# Fitting a helical minibinder to YbeY

How can a small helical protein cover exposed hydrophobic side chains while accommodating the charges around them? That is the problem posed by this site on the bacterial endoribonuclease YbeY, where a helix and a sheet present aliphatic and aromatic groups among acidic and basic ones.

Target sequence: MLSISVVNLNLNLDKKINILYEKIKEKRELDGKEVNGDISIIFVDKDHMNKLNLEYRNHDKPTDVLTFVLNKDTFEGEIYICTSACNEEDLEKWTLNRVIHGFLHMDDCHHSTEEETVINEKRHNALFREIS

Starting binder, 93 residues: GDERLERELDRTFDEALAAIESPEFDRAAVVSYADALAELARRLGAEGFARSIARAKIAVEYSKSLADLRRYFRFVLGRRYRRFRRAFRRRRR

Modelled complex:
């Protein structure tokens, strides 16, 4: 059953986002993890991203993606993306990379060590290839 | 004690859904219902659910698509509300 909701998306990316979700879901199932949670991906403008950042994350830097993990065990959370923060020519590729980043953050993909960073980057690139 | 709050939450949830389904949809009314739902959830001890609603209010204020708002409120409120209700009922048993 579908456990993802995409809000305010102005790009035709729903199919690719669903493929990414299903790949992570398959990996979680193989690892014996639960996949009963609901994920929301919400696209917002710069003003709303700044409001979210100030109220909930207290960061000094501009942010193009914010992830709120509601339940790590069930893969439940919220991913906020600001497409107007894009500084690249390919907005669709840029956006999909942020979606992957959010999904991996929710799948407990940490990069606090150099080894974890390399593993996270390999996972990211492998996921992007699935929708390329 | 909590039965009155639960009935009020159920009624407010139904009213919010009716508001987003209305042909005369009013974003301000939906935002007002989101505030009421968050407060009721907080009073019932569901702080995580309350904070999720408060964040969703930000997206509602600037959404460009009524269809997206309807899908979001059905998806988010329906599924997360049912989870909250199940967890709350388990606490009372």
């Amino acid at each position: 059953m579908l456990s993802i909701s995409v809000v305010n998306l102005n790009l035709n990316l729903d199919k690719k986002i669903n493929i990414l979700y299903e790949k992570i879901k398959e990996k979680r199932e193989l690892d014996g993890k639960e996949v009963n949670g609901d994920i929301s991906i919400i696209f917002v403008d710069k003003d709303h991203m700044n409001k979210l950042n100030l109220e909930y994350r207290n960061h000094d830097k501009p942010t193009d993606v914010l992830t709120f993990v509601l339940n790590k065990d069930t893969f439940e959370g919220e991913i906020y993306i600001c497409t107007s923060a894009c500084n690249e020519e390919d907005l669709e590729k840029w956006t999909l990379n942020r979606v992957i980043h959010g999904f991996l953050h929710m799948d407990d993909c940490h990069h606090s060590t150099e080894e974890e960073t390399v593993i996270n980057e390999k996972r990211h690139n492998a996921l992007f290839r699935e929708i390329s | 004690g909590d039965e009155r709050l639960e009935r009020e939450l159920d009624r407010t949830f139904d009213e919010a859904l009716a508001a987003i389904e209305s042909p005369e949809f009013d974003r301000a009314a939906v935002v007002s219902y989101a505030d009421a739902l968050a407060e009721l959830a907080r009073r019932l001890g569901a702080e995580g659910f309350a904070r999720s609603i408060a964040r969703a209010k930000i997206a509602v204020e600037y959404s460009k698509s009524l269809a997206d708002l309807r899908r979001y409120f059905r998806f988010v409120l329906g599924r997360r509300y049912r989870r909250f209700r199940r967890a709350f009922r388990r606490r009372r048993r």

All structures and binding effects here are computed, not measured. Each step mutates the baseline, the best design so far, which initially meets the target through helices 3 and 4.

## Step 1: R71Y

Q: What does an aromatic ring at this helix 4 position do?

A: R71Y gives a poorer predicted binder. The arginine only grazes target S5, and tyrosine merely brushes S3, I4 and S5. Elsewhere, contacts shift and binder R80 loses its salt bridge to target E76. The local contacts do not explain the decline.

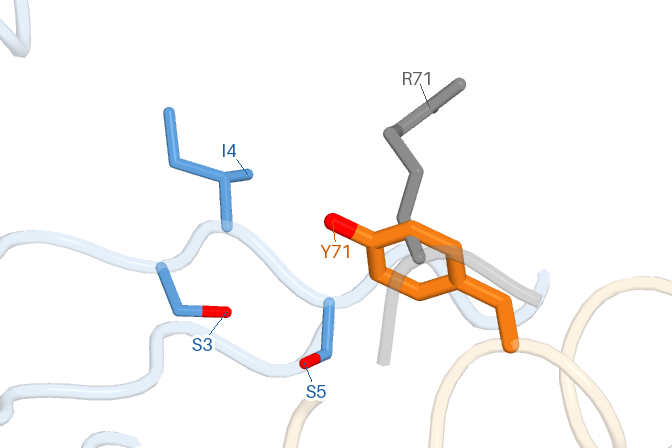
R71Y beside target S3, I4 and S5, with the old side chain gray, the new one orange and target residues blue. Each close-up shows one of several predicted models, with close polar atoms joined by dashes; the text follows the consensus of the predictions, so the two can differ.

## Step 2: R55S

Q: What follows from shortening this helix 3 arginine to serine?

A: The mutant is a far poorer predicted binder, with no reliable placement on the target. Binder R55 lies against target L52, Y56, F68 and Y80 and forms a salt bridge with E78. Serine presumably lacks both the reach to cover that patch and the charge to pair with the acid.

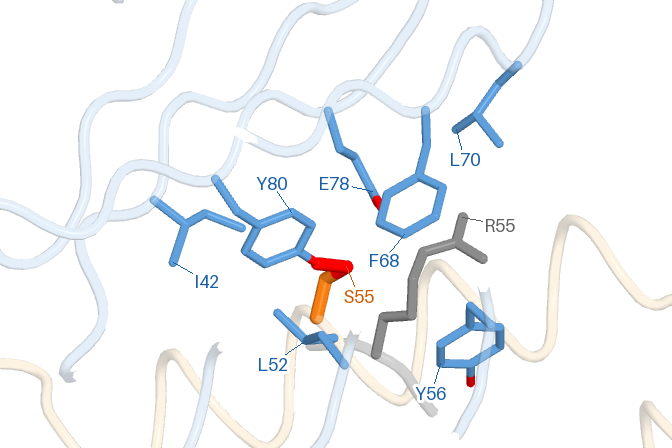
R55S with target I42, L52, Y56, F68, L70, E78 and Y80.

## Step 3: A54N

Q: How does an amide compare with alanine here in helix 3?

A: It makes a better predicted binder, and A54N enters the baseline. Both side chains only skim target Y56, so the benefit may be indirect: binder I58 shifts from target H48 toward E55 and Y56, and binder Y62 picks up target K51.

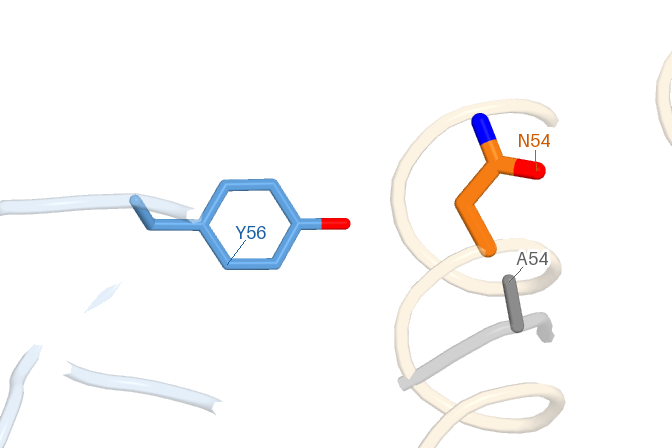
A54N next to target Y56.

## Step 4: A59V

Q: What happens when this helix 3 alanine grows to valine?

A: The result is a poorer predicted binder. Valine presses against target H48, which alanine scarcely reaches, but binder K64 loses its salt bridge to target D47, and binder Y72 leaves target Y80. The added bulk may nudge the binder out of position.

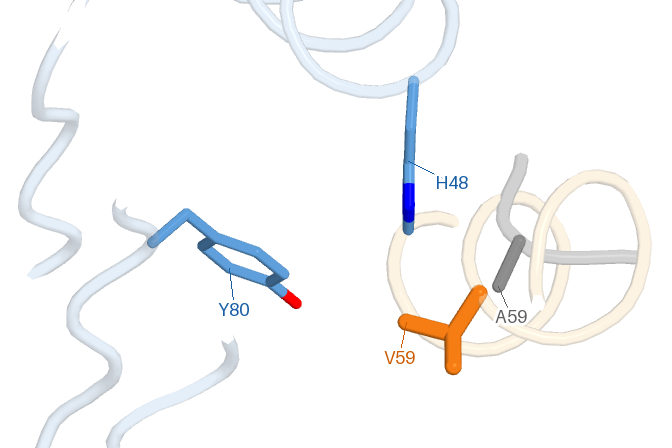
A59V with target H48 and Y80.

## Step 5: R83S

Q: How does serine fare at this helix 4 position?

A: R83S is a poorer predicted binder. Arginine hydrogen-bonds to the backbone of target N36, rests against D38 and pairs with E76. Serine manages only a hydrogen bond to E76, suggesting that this acidic patch suits a long, positive side chain.

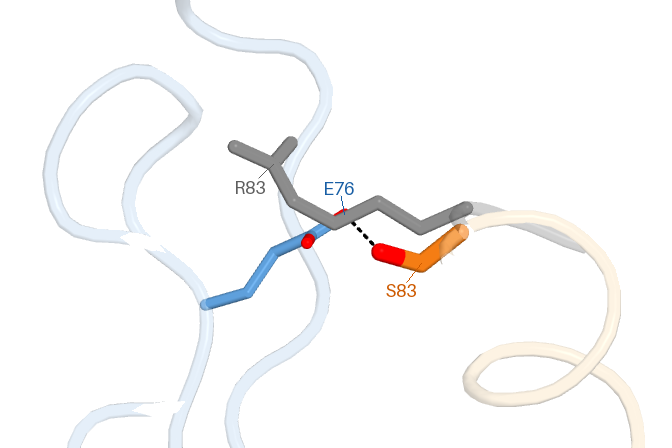
R83S near target E76, with the old binder laid onto the new pose.

## Step 6: I58K+A59S

Q: What comes of making these neighbors in helix 3 polar?

A: Together they yield a far poorer predicted binder, whose position on the target is uncertain. Binder I58 sits against target K51, L52, E55 and Y56, while binder A59 is just within reach of target H48. Replacing a hydrophobic contact with a charge is a plausible cause, but the mutations' effects cannot be separated.

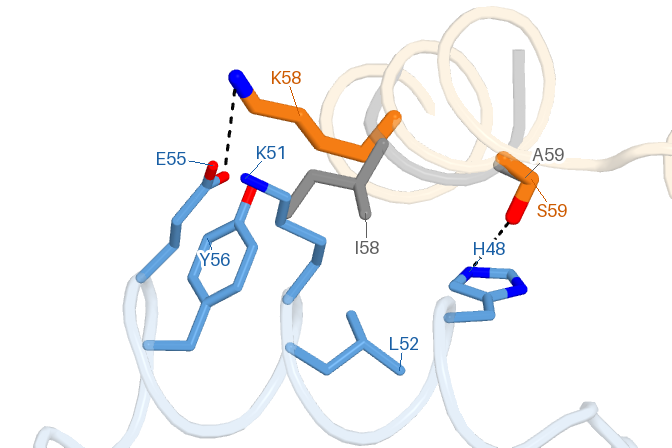
I58K+A59S with target H48, K51, L52, E55 and Y56.

## Step 7: R79P

Q: What does proline do at this position in helix 4?

A: A better predicted binder emerges, so R79P joins A54N in the baseline. Arginine contacts target S5 and forms a salt bridge with D38; proline simply rests against D38. Meanwhile, binder R80 gains salt bridges to target E76 and E78. Proline often bends helices, and a local adjustment may position its neighbor more favorably.

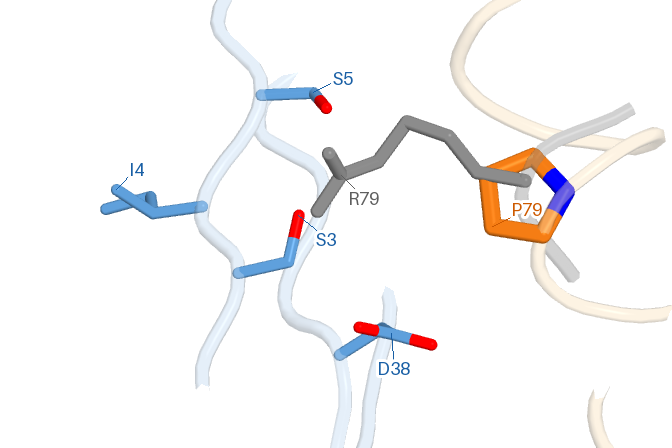
R79P with target S3, I4, S5 and D38.

## Step 8: Y62R

Q: How does arginine compare with this helix 3 tyrosine?

A: It leaves a far poorer predicted binder. Tyrosine lies across target D47, H48 and K51, whereas arginine retains H48 and K51 but loses D47. A flat, neutral ring probably fits this mixed-charge surface better than a flexible cation.

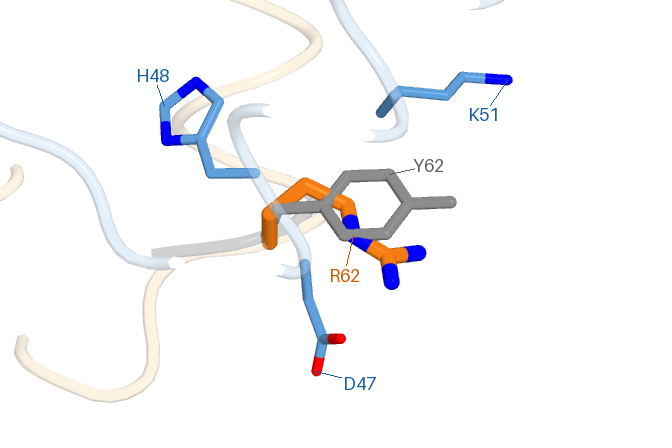
Y62R against target D47, H48 and K51.

## Step 9: I58Q

Q: What about a neutral polar side chain at position 58 of helix 3?

A: I58Q is a far poorer predicted binder. Isoleucine's close fit against target K51, L52 and E55 gives way to a hydrogen bond with E55. This points to a need for hydrophobic contact, consistent with step 6.

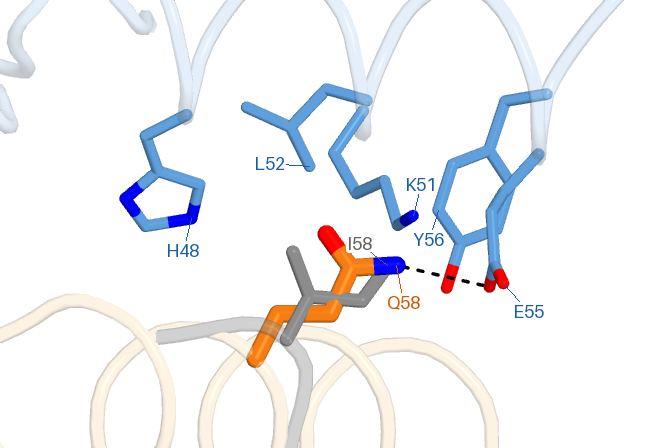
I58Q with target H48, K51, L52, E55 and Y56.

## Step 10: R71G

Q: What if position 71 in helix 4 has no side chain?

A: Removing it produces a poorer predicted binder. Arginine now lightly touches target V7 and N8, and glycine just grazes V7, too small a difference to explain the result. Glycine may weaken the helix, though that would not account for tyrosine in step 1.

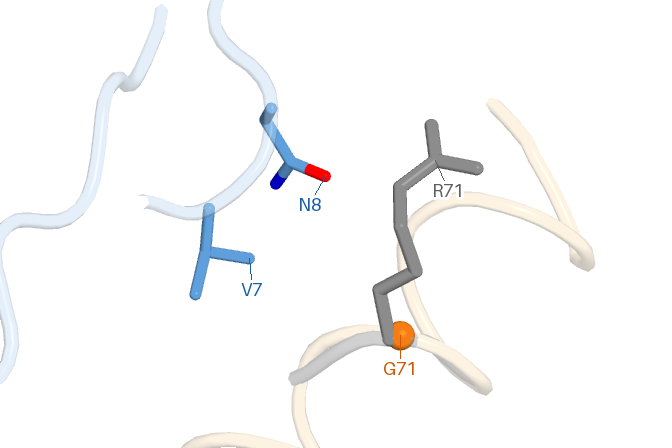
R71G near target V7 and N8.

## Step 11: F75Q

Q: How does this helix 4 phenylalanine compare with glutamine?

A: The glutamine version is a poorer predicted binder. Both residues make a backbone hydrogen bond with target S5, and binder R71 even gains a hydrogen bond to target N8. These contacts leave the decline unexplained.

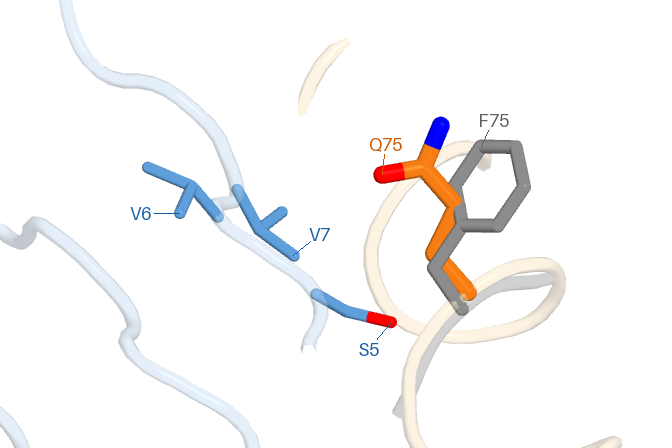
F75Q alongside target S5, V6 and V7.

## Step 12: P79D

Q: What does an acid do in place of the helix 4 proline?

A: P79D makes a far poorer predicted binder, and no dependable bound arrangement appears. Proline lies against target D38, so aspartate would likely bring negative charges together. Charge is not everything, however, since neutral proline outperforms arginine here.

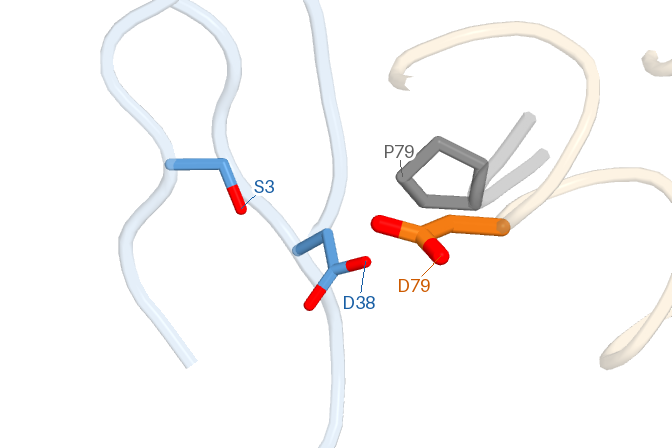
P79D with target S3 and D38.

## Step 13: R83Q

Q: How does glutamine, longer than serine, fare at position 83 in helix 4?

A: This design is a far poorer predicted binder. Arginine's hydrogen bond to the target N36 backbone and its salt bridge to E76 disappear, leaving glancing contacts with N36, G37, D38 and E76. Both neutral replacements fall short, which suggests that the positive charge matters.

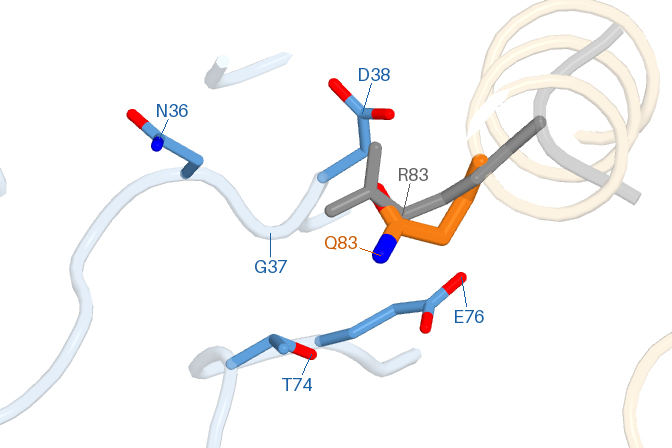
R83Q with target N36, G37, D38, T74 and E76.

## Step 14: R51Q+S63T

Q: What results from mutating helix 3 and the following loop together?

A: The pair gives a better predicted binder, and both mutations are carried forward. Binder R51 hardly reaches target Y56, whereas glutamine hydrogen-bonds to it, including through a backbone interaction. Binder S63 has no lasting target contact, and threonine just brushes target H48. The new hydrogen bonding may help, but neither mutation is tested alone.

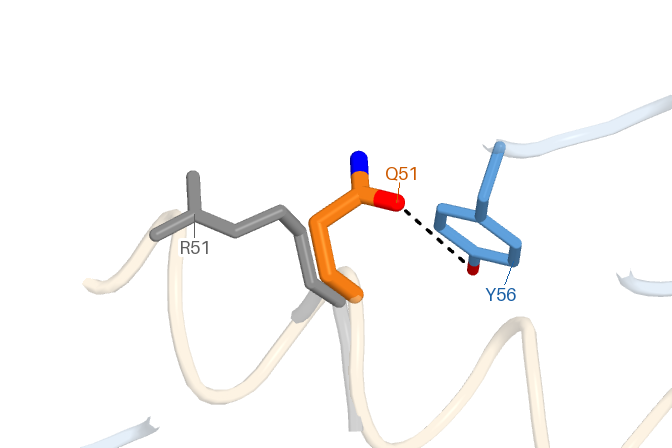
R51Q beside target Y56.

## Step 15: Y62R

Q: How does this helix 3 mutation behave on the updated baseline?

A: Y62R is again a poorer predicted binder, by a smaller margin. Like tyrosine, arginine lies against target H48 and K51, and this time it forms a salt bridge with D47. Its charge also sits close to that of K51, however, and binder V76, P79 and R80 lose contacts. The salt bridge apparently cannot make up for the ring.

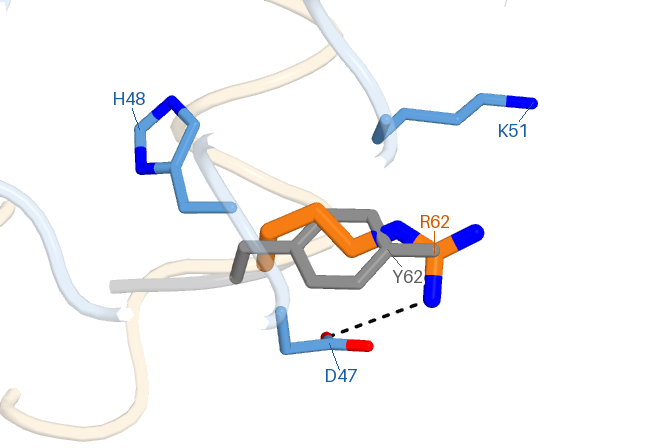
Y62R with target D47, H48 and K51.

## Step 16: N54Q

Q: What does lengthening this helix 3 amide do?

A: N54Q is a comparable predicted binder, and the baseline keeps asparagine. In this baseline, binder N54 hydrogen-bonds to target Y56, while glutamine only skims it. That bond therefore seems to contribute little.

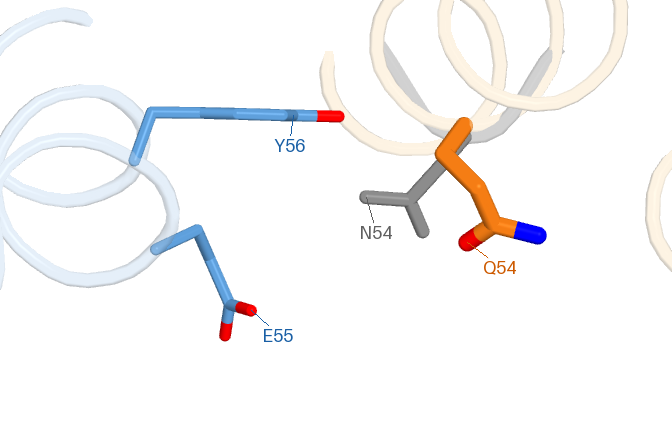
N54Q near target E55 and Y56.

## The resulting design

The best design carries R51Q+A54N+S63T+R79P. It is a far better predicted binder than the start, with a confidently modelled interface.

Final sequence: GDERLERELDRTFDEALAAIESPEFDRAAVVSYADALAELARRLGAEGFAQSINRAKIAVEYTKSLADLRRYFRFVLGPRYRRFRRAFRRRRR

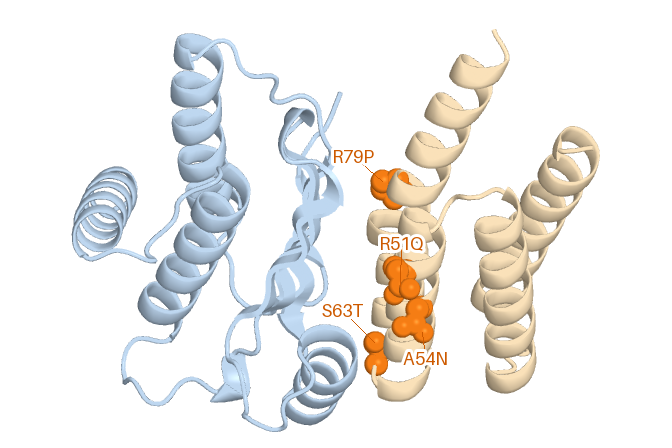
The whole final complex, with the target pale blue, the binder pale orange and side chains that differ from the start as orange spheres.

## What this target wants

On binder helix 3, the predictions favor arginine at 55, spanning target Y56, F68 and Y80 to reach E78. They also favor hydrophobic isoleucine at 58 against target L52, small alanine at 59, and tyrosine at 62 across target D47, H48 and K51. Either amide serves at binder 54. Glutamine at binder 51 and threonine at 63 are supported only as a pair.

On helix 4, the predictions favor arginine at 83 facing target D38 and E76, with proline at 79. Binder R71 and F75 are preferred to the replacements tried, for unclear reasons. Binder R80 pairs with target E76 and E78, and binder Y72 and V76 cover target I42, although these positions are not varied.

The predictions most strongly disfavor shortening binder R55 to serine, making 58 polar, putting arginine at 62, placing an acid at 79 and removing the charge at 83.